Designing a nanobody against a bacterial transcriptional regulator

The target was a bacterial transcriptional regulator: MPTRDYKTSLYEELQDPEFAVAYLNAALEEGSQDVFLLHLRDVAEAWGGMGKLAGETHLAREALYRMLGENGNPQLSSLDKILQALGLRLAVSQGSSV

The starting nanobody, numbered sequentially along its chain: QVQLQESGGGLVQAGGSLRLSCKASGISSRLDLMTWYRQAPGKERELVALIISEDGPHTVDSVKGRFTISRDNVQNTVYLEMNNLKPEDTAVYYCNALSRSAQGAYWGQGTQVTVSS

Modelled complex:
Amino acid sequence: MPTRDYKTSLYEELQDPEFAVAYLNAALEEGSQDVFLLHLRDVAEAWGGMGKLAGETHLAREALYRMLGENGNPQLSSLDKILQALGLRLAVSQGSSV
Amino acid sequence: QVQLQESGGGLVQAGGSLRLSCKASGISSRLDLMTWYRQAPGKERELVALIISEDGPHTVDSVKGRFTISRDNVQNTVYLEMNNLKPEDTAVYYCNALSRSAQGAYWGQGTQVTVSS
Repeated sequence: MPTRDYKTSLYEELQDPEFAVAYLNAALEEGSQDVFLLHLRDVAEAWGGMGKLAGETHLAREALYRMLGENGNPQLSSLDKILQALGLRLAVSQGSSV
Repeated sequence: QVQLQESGGGLVQAGGSLRLSCKASGISSRLDLMTWYRQAPGKERELVALIISEDGPHTVDSVKGRFTISRDNVQNTVYLEMNNLKPEDTAVYYCNALSRSAQGAYWGQGTQVTVSS
């Protein structure tokens, strides 16, 4: 038996911005687009919900669910708007030695 | 029945190393996120590191370069390799696991790490 419900536990941890950033960056490190979009949807829902995000980005709520869904492929401009509305930004770092 | 058991804690001198383990037993479902937290006396529990797969680790800035998280999916075990330990790393270290398919979150009971100067 689980100690706690999965979604309740995850959303509580996601209220900590450091956890949310770690959660997203771990998905980027893993490299799967589907995993990253799932994690971003989790953060968006934990931080006020998709309706709030739609209002702040001026994107349709249905479009946000589709972009961050299982087969989503948001344009870079849409992803940037979503991240900025969450108080986040994309950054580029130097890779390992080549 | 799912149980998480931490091990590998102990007393070590500053500059030393420890390897913590968290073994999950009784799980037939995939563990999607495994996390190490720590809590020092009189302080709030804080994130140390998390991992979503063998290739998706992340450590917080205060331990970056000193701690490494990894996992073995065959044995359902997550590790925290701690190097160049400092007295401020003294805490109880807790393992947490989340499974989407089991819809559950699980906690271990913790393992004490004490770093003497």

All structures here were modeled, so every binding effect is a prediction rather than a measurement.

The first trial made the replacement Y106R in the binder's CDR3, where the tyrosine rested against target P2. The predicted verdict was strongly destabilizing for binding. The variant could not be placed reliably on the target. A flexible, charged side chain may have been a poor substitute for the ring, and the starting design remained the template, the design on which the next replacement was made.

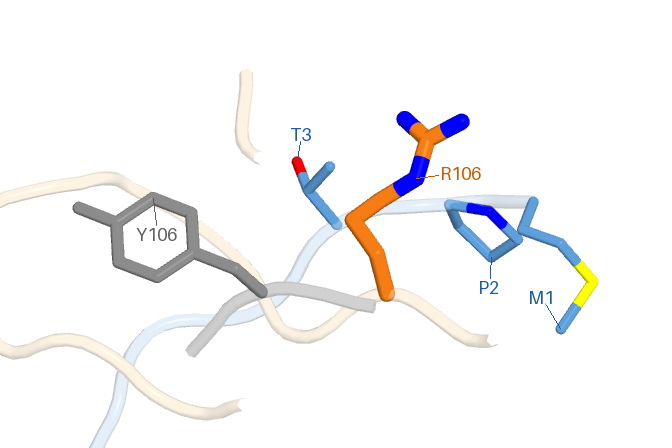
Y106R near target M1, P2 and T3, with the old side chain gray, the new one orange and target residues blue. In every panel, a dashed line is a polar contact in that particular model; the discussion ignores those that don't recur across predictions.

Next came A105W in CDR3. The alanine touched target R4 and formed backbone hydrogen bonds with target T3 and R4. With this replacement, the binder was predicted to bind better. The tryptophan lay against target Y6, S9, L10 and E13, and covering that helical surface plausibly outweighed the loss of the backbone bonds. This variant became the template.

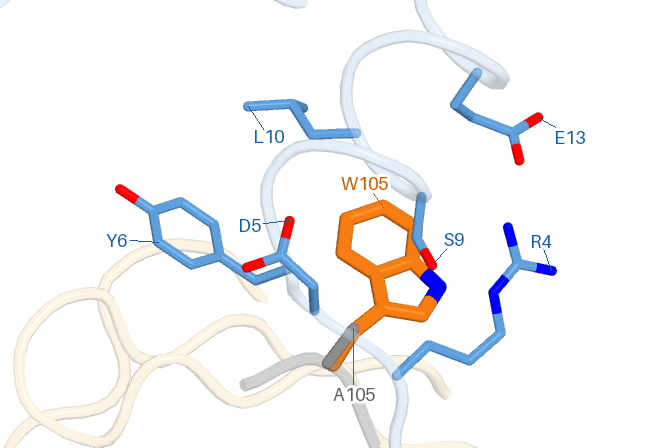
A105W beside target R4, Y6, S9, L10 and E13.

R100K+Y106F changed two CDR3 residues. R100 touched target Y6 and L38, hydrogen-bonded to Y23 and formed a salt bridge with D42, while binder Y106 now only grazed target T3. Of the two designs, the template was the better predicted binder by far. F106 settled against T3, but K100 kept only the Y6 contact. Lysine probably could not reproduce the reach and hydrogen bonding of arginine, although the pairing left the blame uncertain.

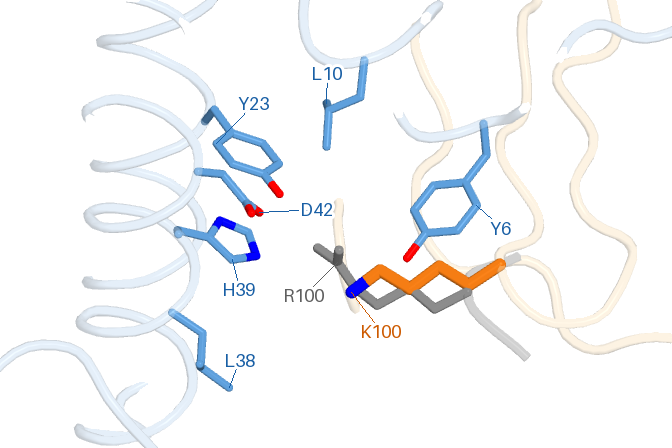
R100K among target Y6, Y23, L38, H39 and D42.

In L33I+E54Y, the CDR1 leucine had leaned on target Y23, and the CDR2 glutamate had no lasting contact with the target. Predicted affinity was severely compromised. No dependable binding arrangement emerged, and this trial alone could not separate the effects of the two replacements.

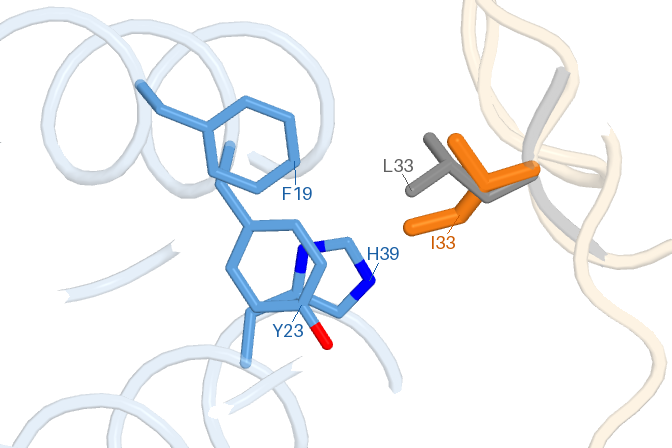
L33I, overlaid on the template's pose, near target F19, Y23 and H39.

L33V+T35P altered the same leucine beside target Y23, along with CDR1 residue T35, which brushed target F19. What this variant did to predicted binding was reduce it sharply. Its position on the target was uncertain. Valine is shorter than leucine, and proline removes a backbone hydrogen-bond donor, so either could have disturbed this part of the binder.

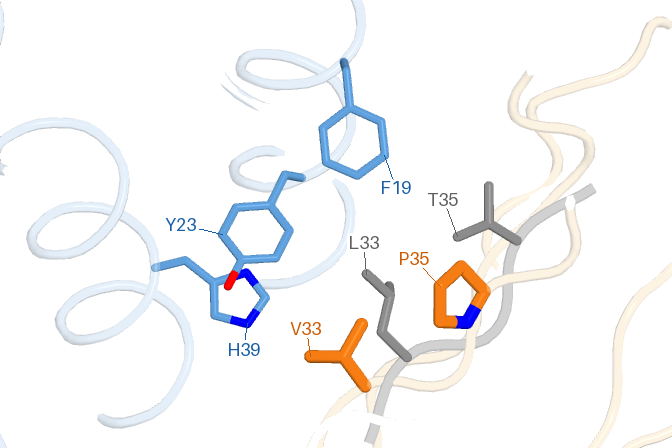
L33V+T35P near target F19, Y23 and H39.

T35L+Y106K replaced binder residues that lightly touched target F19 and T3, respectively. Grafting the pair onto the template greatly loosened its predicted grip. Modeling again gave no trustworthy complex. The result resembled that of Y106R, which also put a positive charge at 106, but the bulkier leucine at 35 may have contributed.

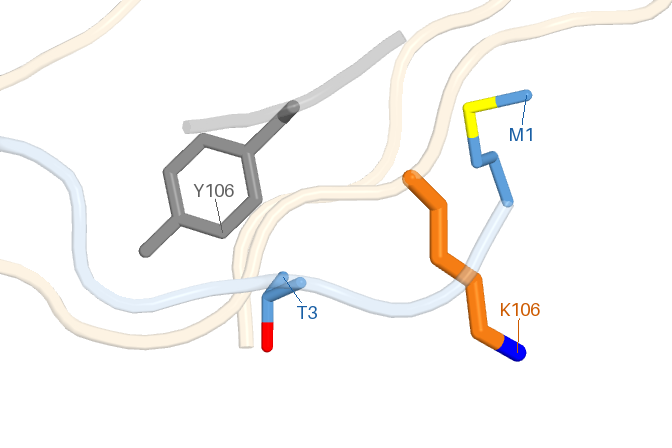
Y106K, overlaid on the template's pose, near target M1 and T3.

The next trial was E54D+W105Y. Binder E54 had no regular partner, whereas W105 covered target Y6, S9, L10 and E13. The combination was predicted to destabilize binding. D54 likewise found no partner, and Y105 retained Y6 and S9 but lost L10 and E13, while binder R100 gained a hydrogen bond to target H39. The smaller ring might have fitted less well, but an indirect effect of E54D could not be excluded.

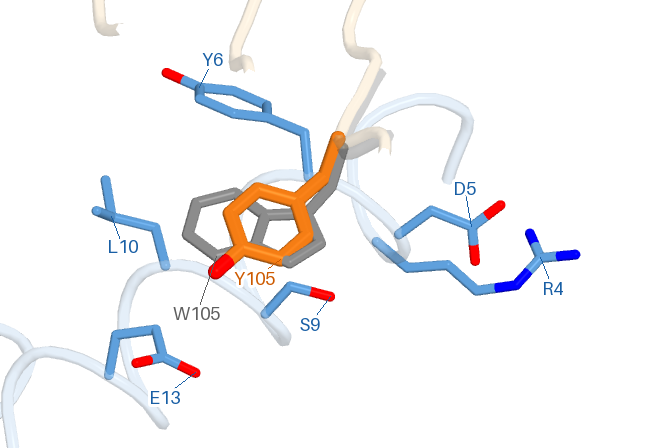
W105Y beside target Y6, S9, L10 and E13.

H58I+Y106S replaced a CDR2 histidine lying against target A22 and A26, and the CDR3 tyrosine at the edge of target T3. With both in place, the binder was expected to bind far worse. I58 kept the alanine contacts and added target N25, S106 had no consistent contact, and the binder shifted on the target. The contacts did not explain so large a loss, though every variant altered at 106 had fared badly.

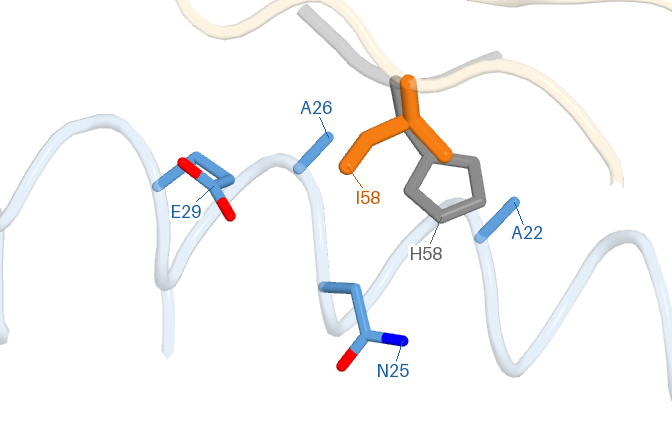
H58I near target A22, N25 and A26.

D55G+G104S involved a CDR2 aspartate just reaching target E30 and a CDR3 glycine just reaching target Y6. Between template and variant, the prediction favored the template. G55 skimmed target A26, E30 and G31, and S104 remained marginal at Y6. Binder G56 gained a backbone hydrogen bond with target A26, and framework Y37 traded target E13 for F19. Removing one glycine and adding another may have changed the shapes the loops preferred.

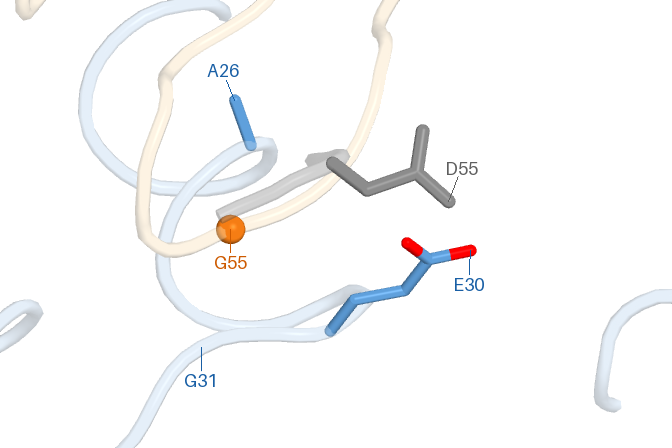
D55G near target A26, E30 and G31, with the earlier binder overlaid on the new pose.

L33I was then tried alone, at the CDR1 position adjoining target Y23. Its predicted affinity class was heavily compromised. The variant had no well-defined placement, so this replacement sufficed for a loss like that of L33I+E54Y. Isoleucine and valine both branch next to the backbone, which suggested that the site needed leucine's shape as well as its hydrophobicity.

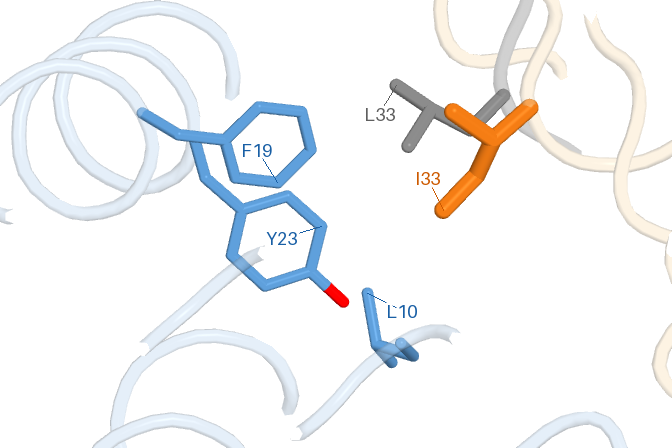
L33I near target L10, F19 and Y23.

D55R+Q103D replaced the CDR2 aspartate that grazed target E30 and a CDR3 glutamine resting on target Y6. The modeled effect on binding was to improve it. R55 lay along E30 and formed a salt bridge with it. D103 hydrogen-bonded to the backbone of Y6 and touched target D5, despite their like charges. Charge reversal opposite E30 was an appealing explanation, but neither replacement was tested alone. Both joined W105 in the new template.

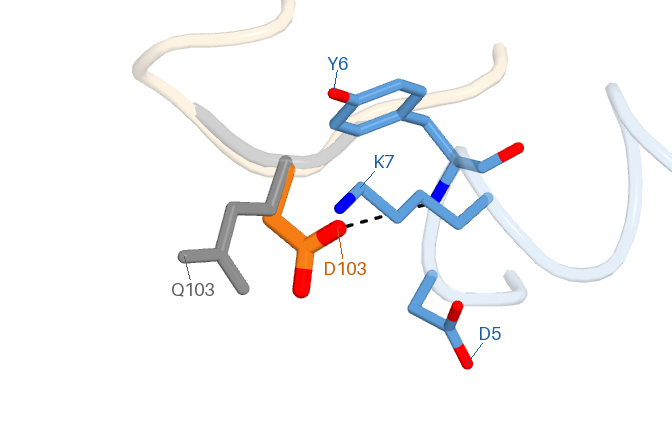
Q103D beside target D5, Y6 and K7.

L50M changed a CDR2 leucine in contact with target F19 and A22. Adding it to the template left the predicted grip about the same. Methionine kept those contacts and extended to target Y23 and A26. This nonpolar patch appeared to accept either side chain, with the cost of ordering a flexible methionine perhaps offsetting its reach. The template kept leucine.

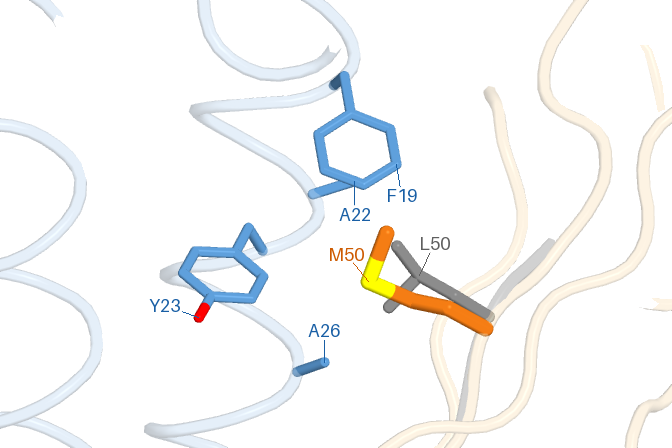
L50M against target F19, A22, Y23 and A26.

W105A restored the original alanine in place of the ring spanning target Y6, S9, L10 and E13. The computed verdict was roughly neutral for binding. A105 only skirted target P2, T3, R4 and S9, and binder R100 lost its hydrogen bond to target Y23 and its contact with L38. However, binder L33 and Y37 picked up target F19, and binder L47 reached target E18. These adjustments may have compensated, and the tryptophan's advantage seemed to depend on the rest of the design. W105 was retained.

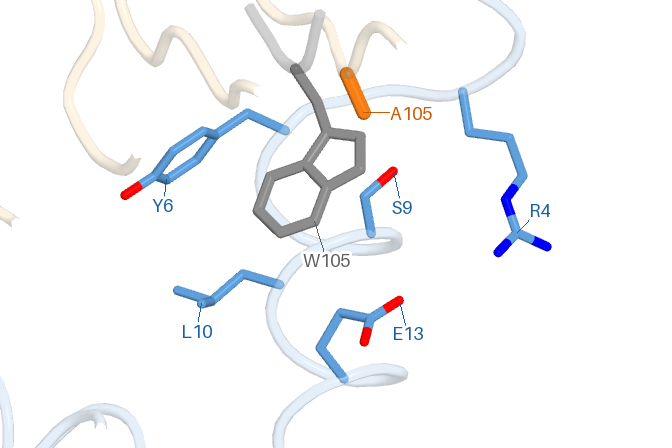
W105A near target R4, Y6, S9, L10 and E13.

H58D+W105A combined that reversion with replacement of the binder histidine over target A22 and A26. If both were made, the model indicated, the binder would bind worse. D58 touched A22, N25 and A26, and A105 recovered its backbone bonds with target T3 and R4, while binder R55 and R100 lost some contacts. Because W105A alone was about neutral, H58D was the likely cause, perhaps because a carboxylate was poorly suited to lying over alanines.

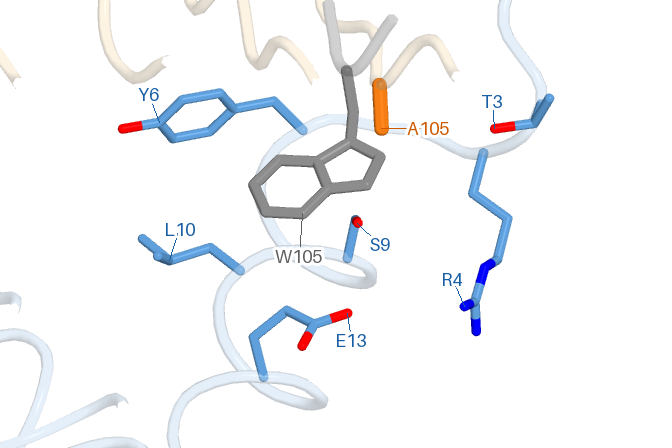
W105A near target T3, R4, Y6, S9, L10 and E13.

G56K put a lysine in CDR2, where glycine had sat at the fringe of target A26, E29 and E30. Of the two designs, the template was the stronger predicted binder. K56 lay against both glutamates without forming a salt bridge, and binder L98 lost contact with target L10. The loop may have needed glycine's small size or backbone freedom more than another positive charge.

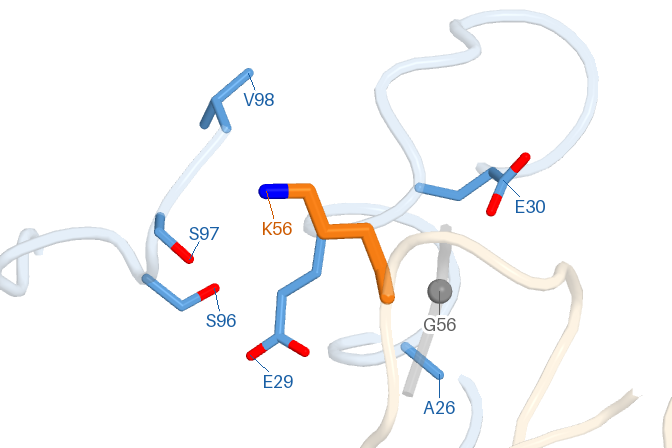
G56K near target A26, E29 and E30.

L98Q replaced a CDR3 leucine nestled against target Y6 and L10. Affinity was predicted to be compromised. Glutamine still touched Y6 and hydrogen-bonded to it, but no longer met L10. The new polar bond apparently did not repay the loss of hydrophobic packing.

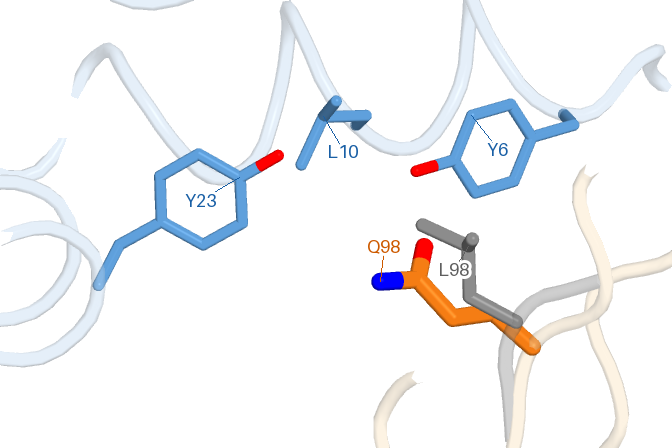
L98Q among target Y6, L10 and Y23.

G56R returned to the binder glycine bordering target A26, E29 and E30. Relative to the template, it reduced predicted binding. R56 contacted both glutamates and hydrogen-bonded to the backbone of E29, but binder R55 lost its packing against E30 and binder L98 again lost target L10. As with lysine, a long side chain here seemed to unsettle existing contacts.

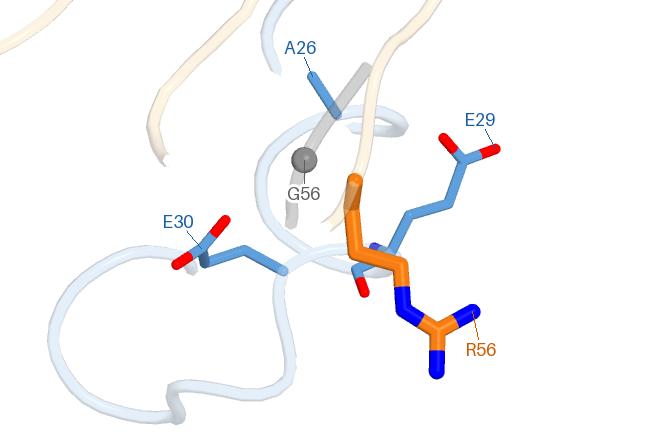
G56R near target A26, E29 and E30.

The best design overall therefore carried D55R+Q103D+A105W. It was predicted to bind far better than the starting nanobody, and its interface was modeled with confidence.

Its sequence was: QVQLQESGGGLVQAGGSLRLSCKASGISSRLDLMTWYRQAPGKERELVALIISERGPHTVDSVKGRFTISRDNVQNTVYLEMNNLKPEDTAVYYCNALSRSADGWYWGQGTQVTVSS

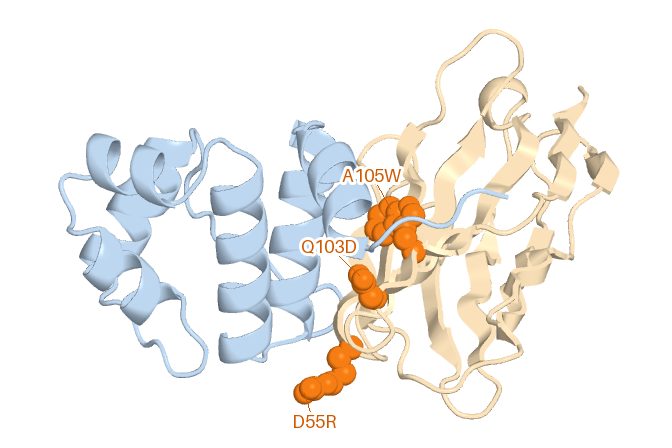
The final complex, with the target pale blue, the binder pale orange and the side chains that differ from the start as orange spheres.

For this target, the predictions favored nonpolar coverage of its helices, flanked by well-placed charges. Binder position 33 called for leucine against target Y23, and 98 preferred leucine to glutamine against target Y6 and L10. Position 50 accepted leucine or methionine over target F19 and A22, and histidine remained the choice at 58, over target A22 and A26. Binder I52, never varied, covered target A26, A27, E30, V35 and H39. Tryptophan at 105 suited the surface around target Y6 and L10, although alanine did about as well in the final background.

Among charged residues, the favored design had binder R100 paired with target D42, R55 with target E30, and framework R45 with target E13, while binder D103 bonded to the backbone of target Y6. Support for R100, R55 and D103 came from paired replacements, and R45 was untested. The predictions argued against isoleucine at binder position 33, long basic side chains in place of G56, an acid at 58 and arginine at 106. Less certainly, they argued against any change to binder T35 or Y106, even though those residues had little contact with the target.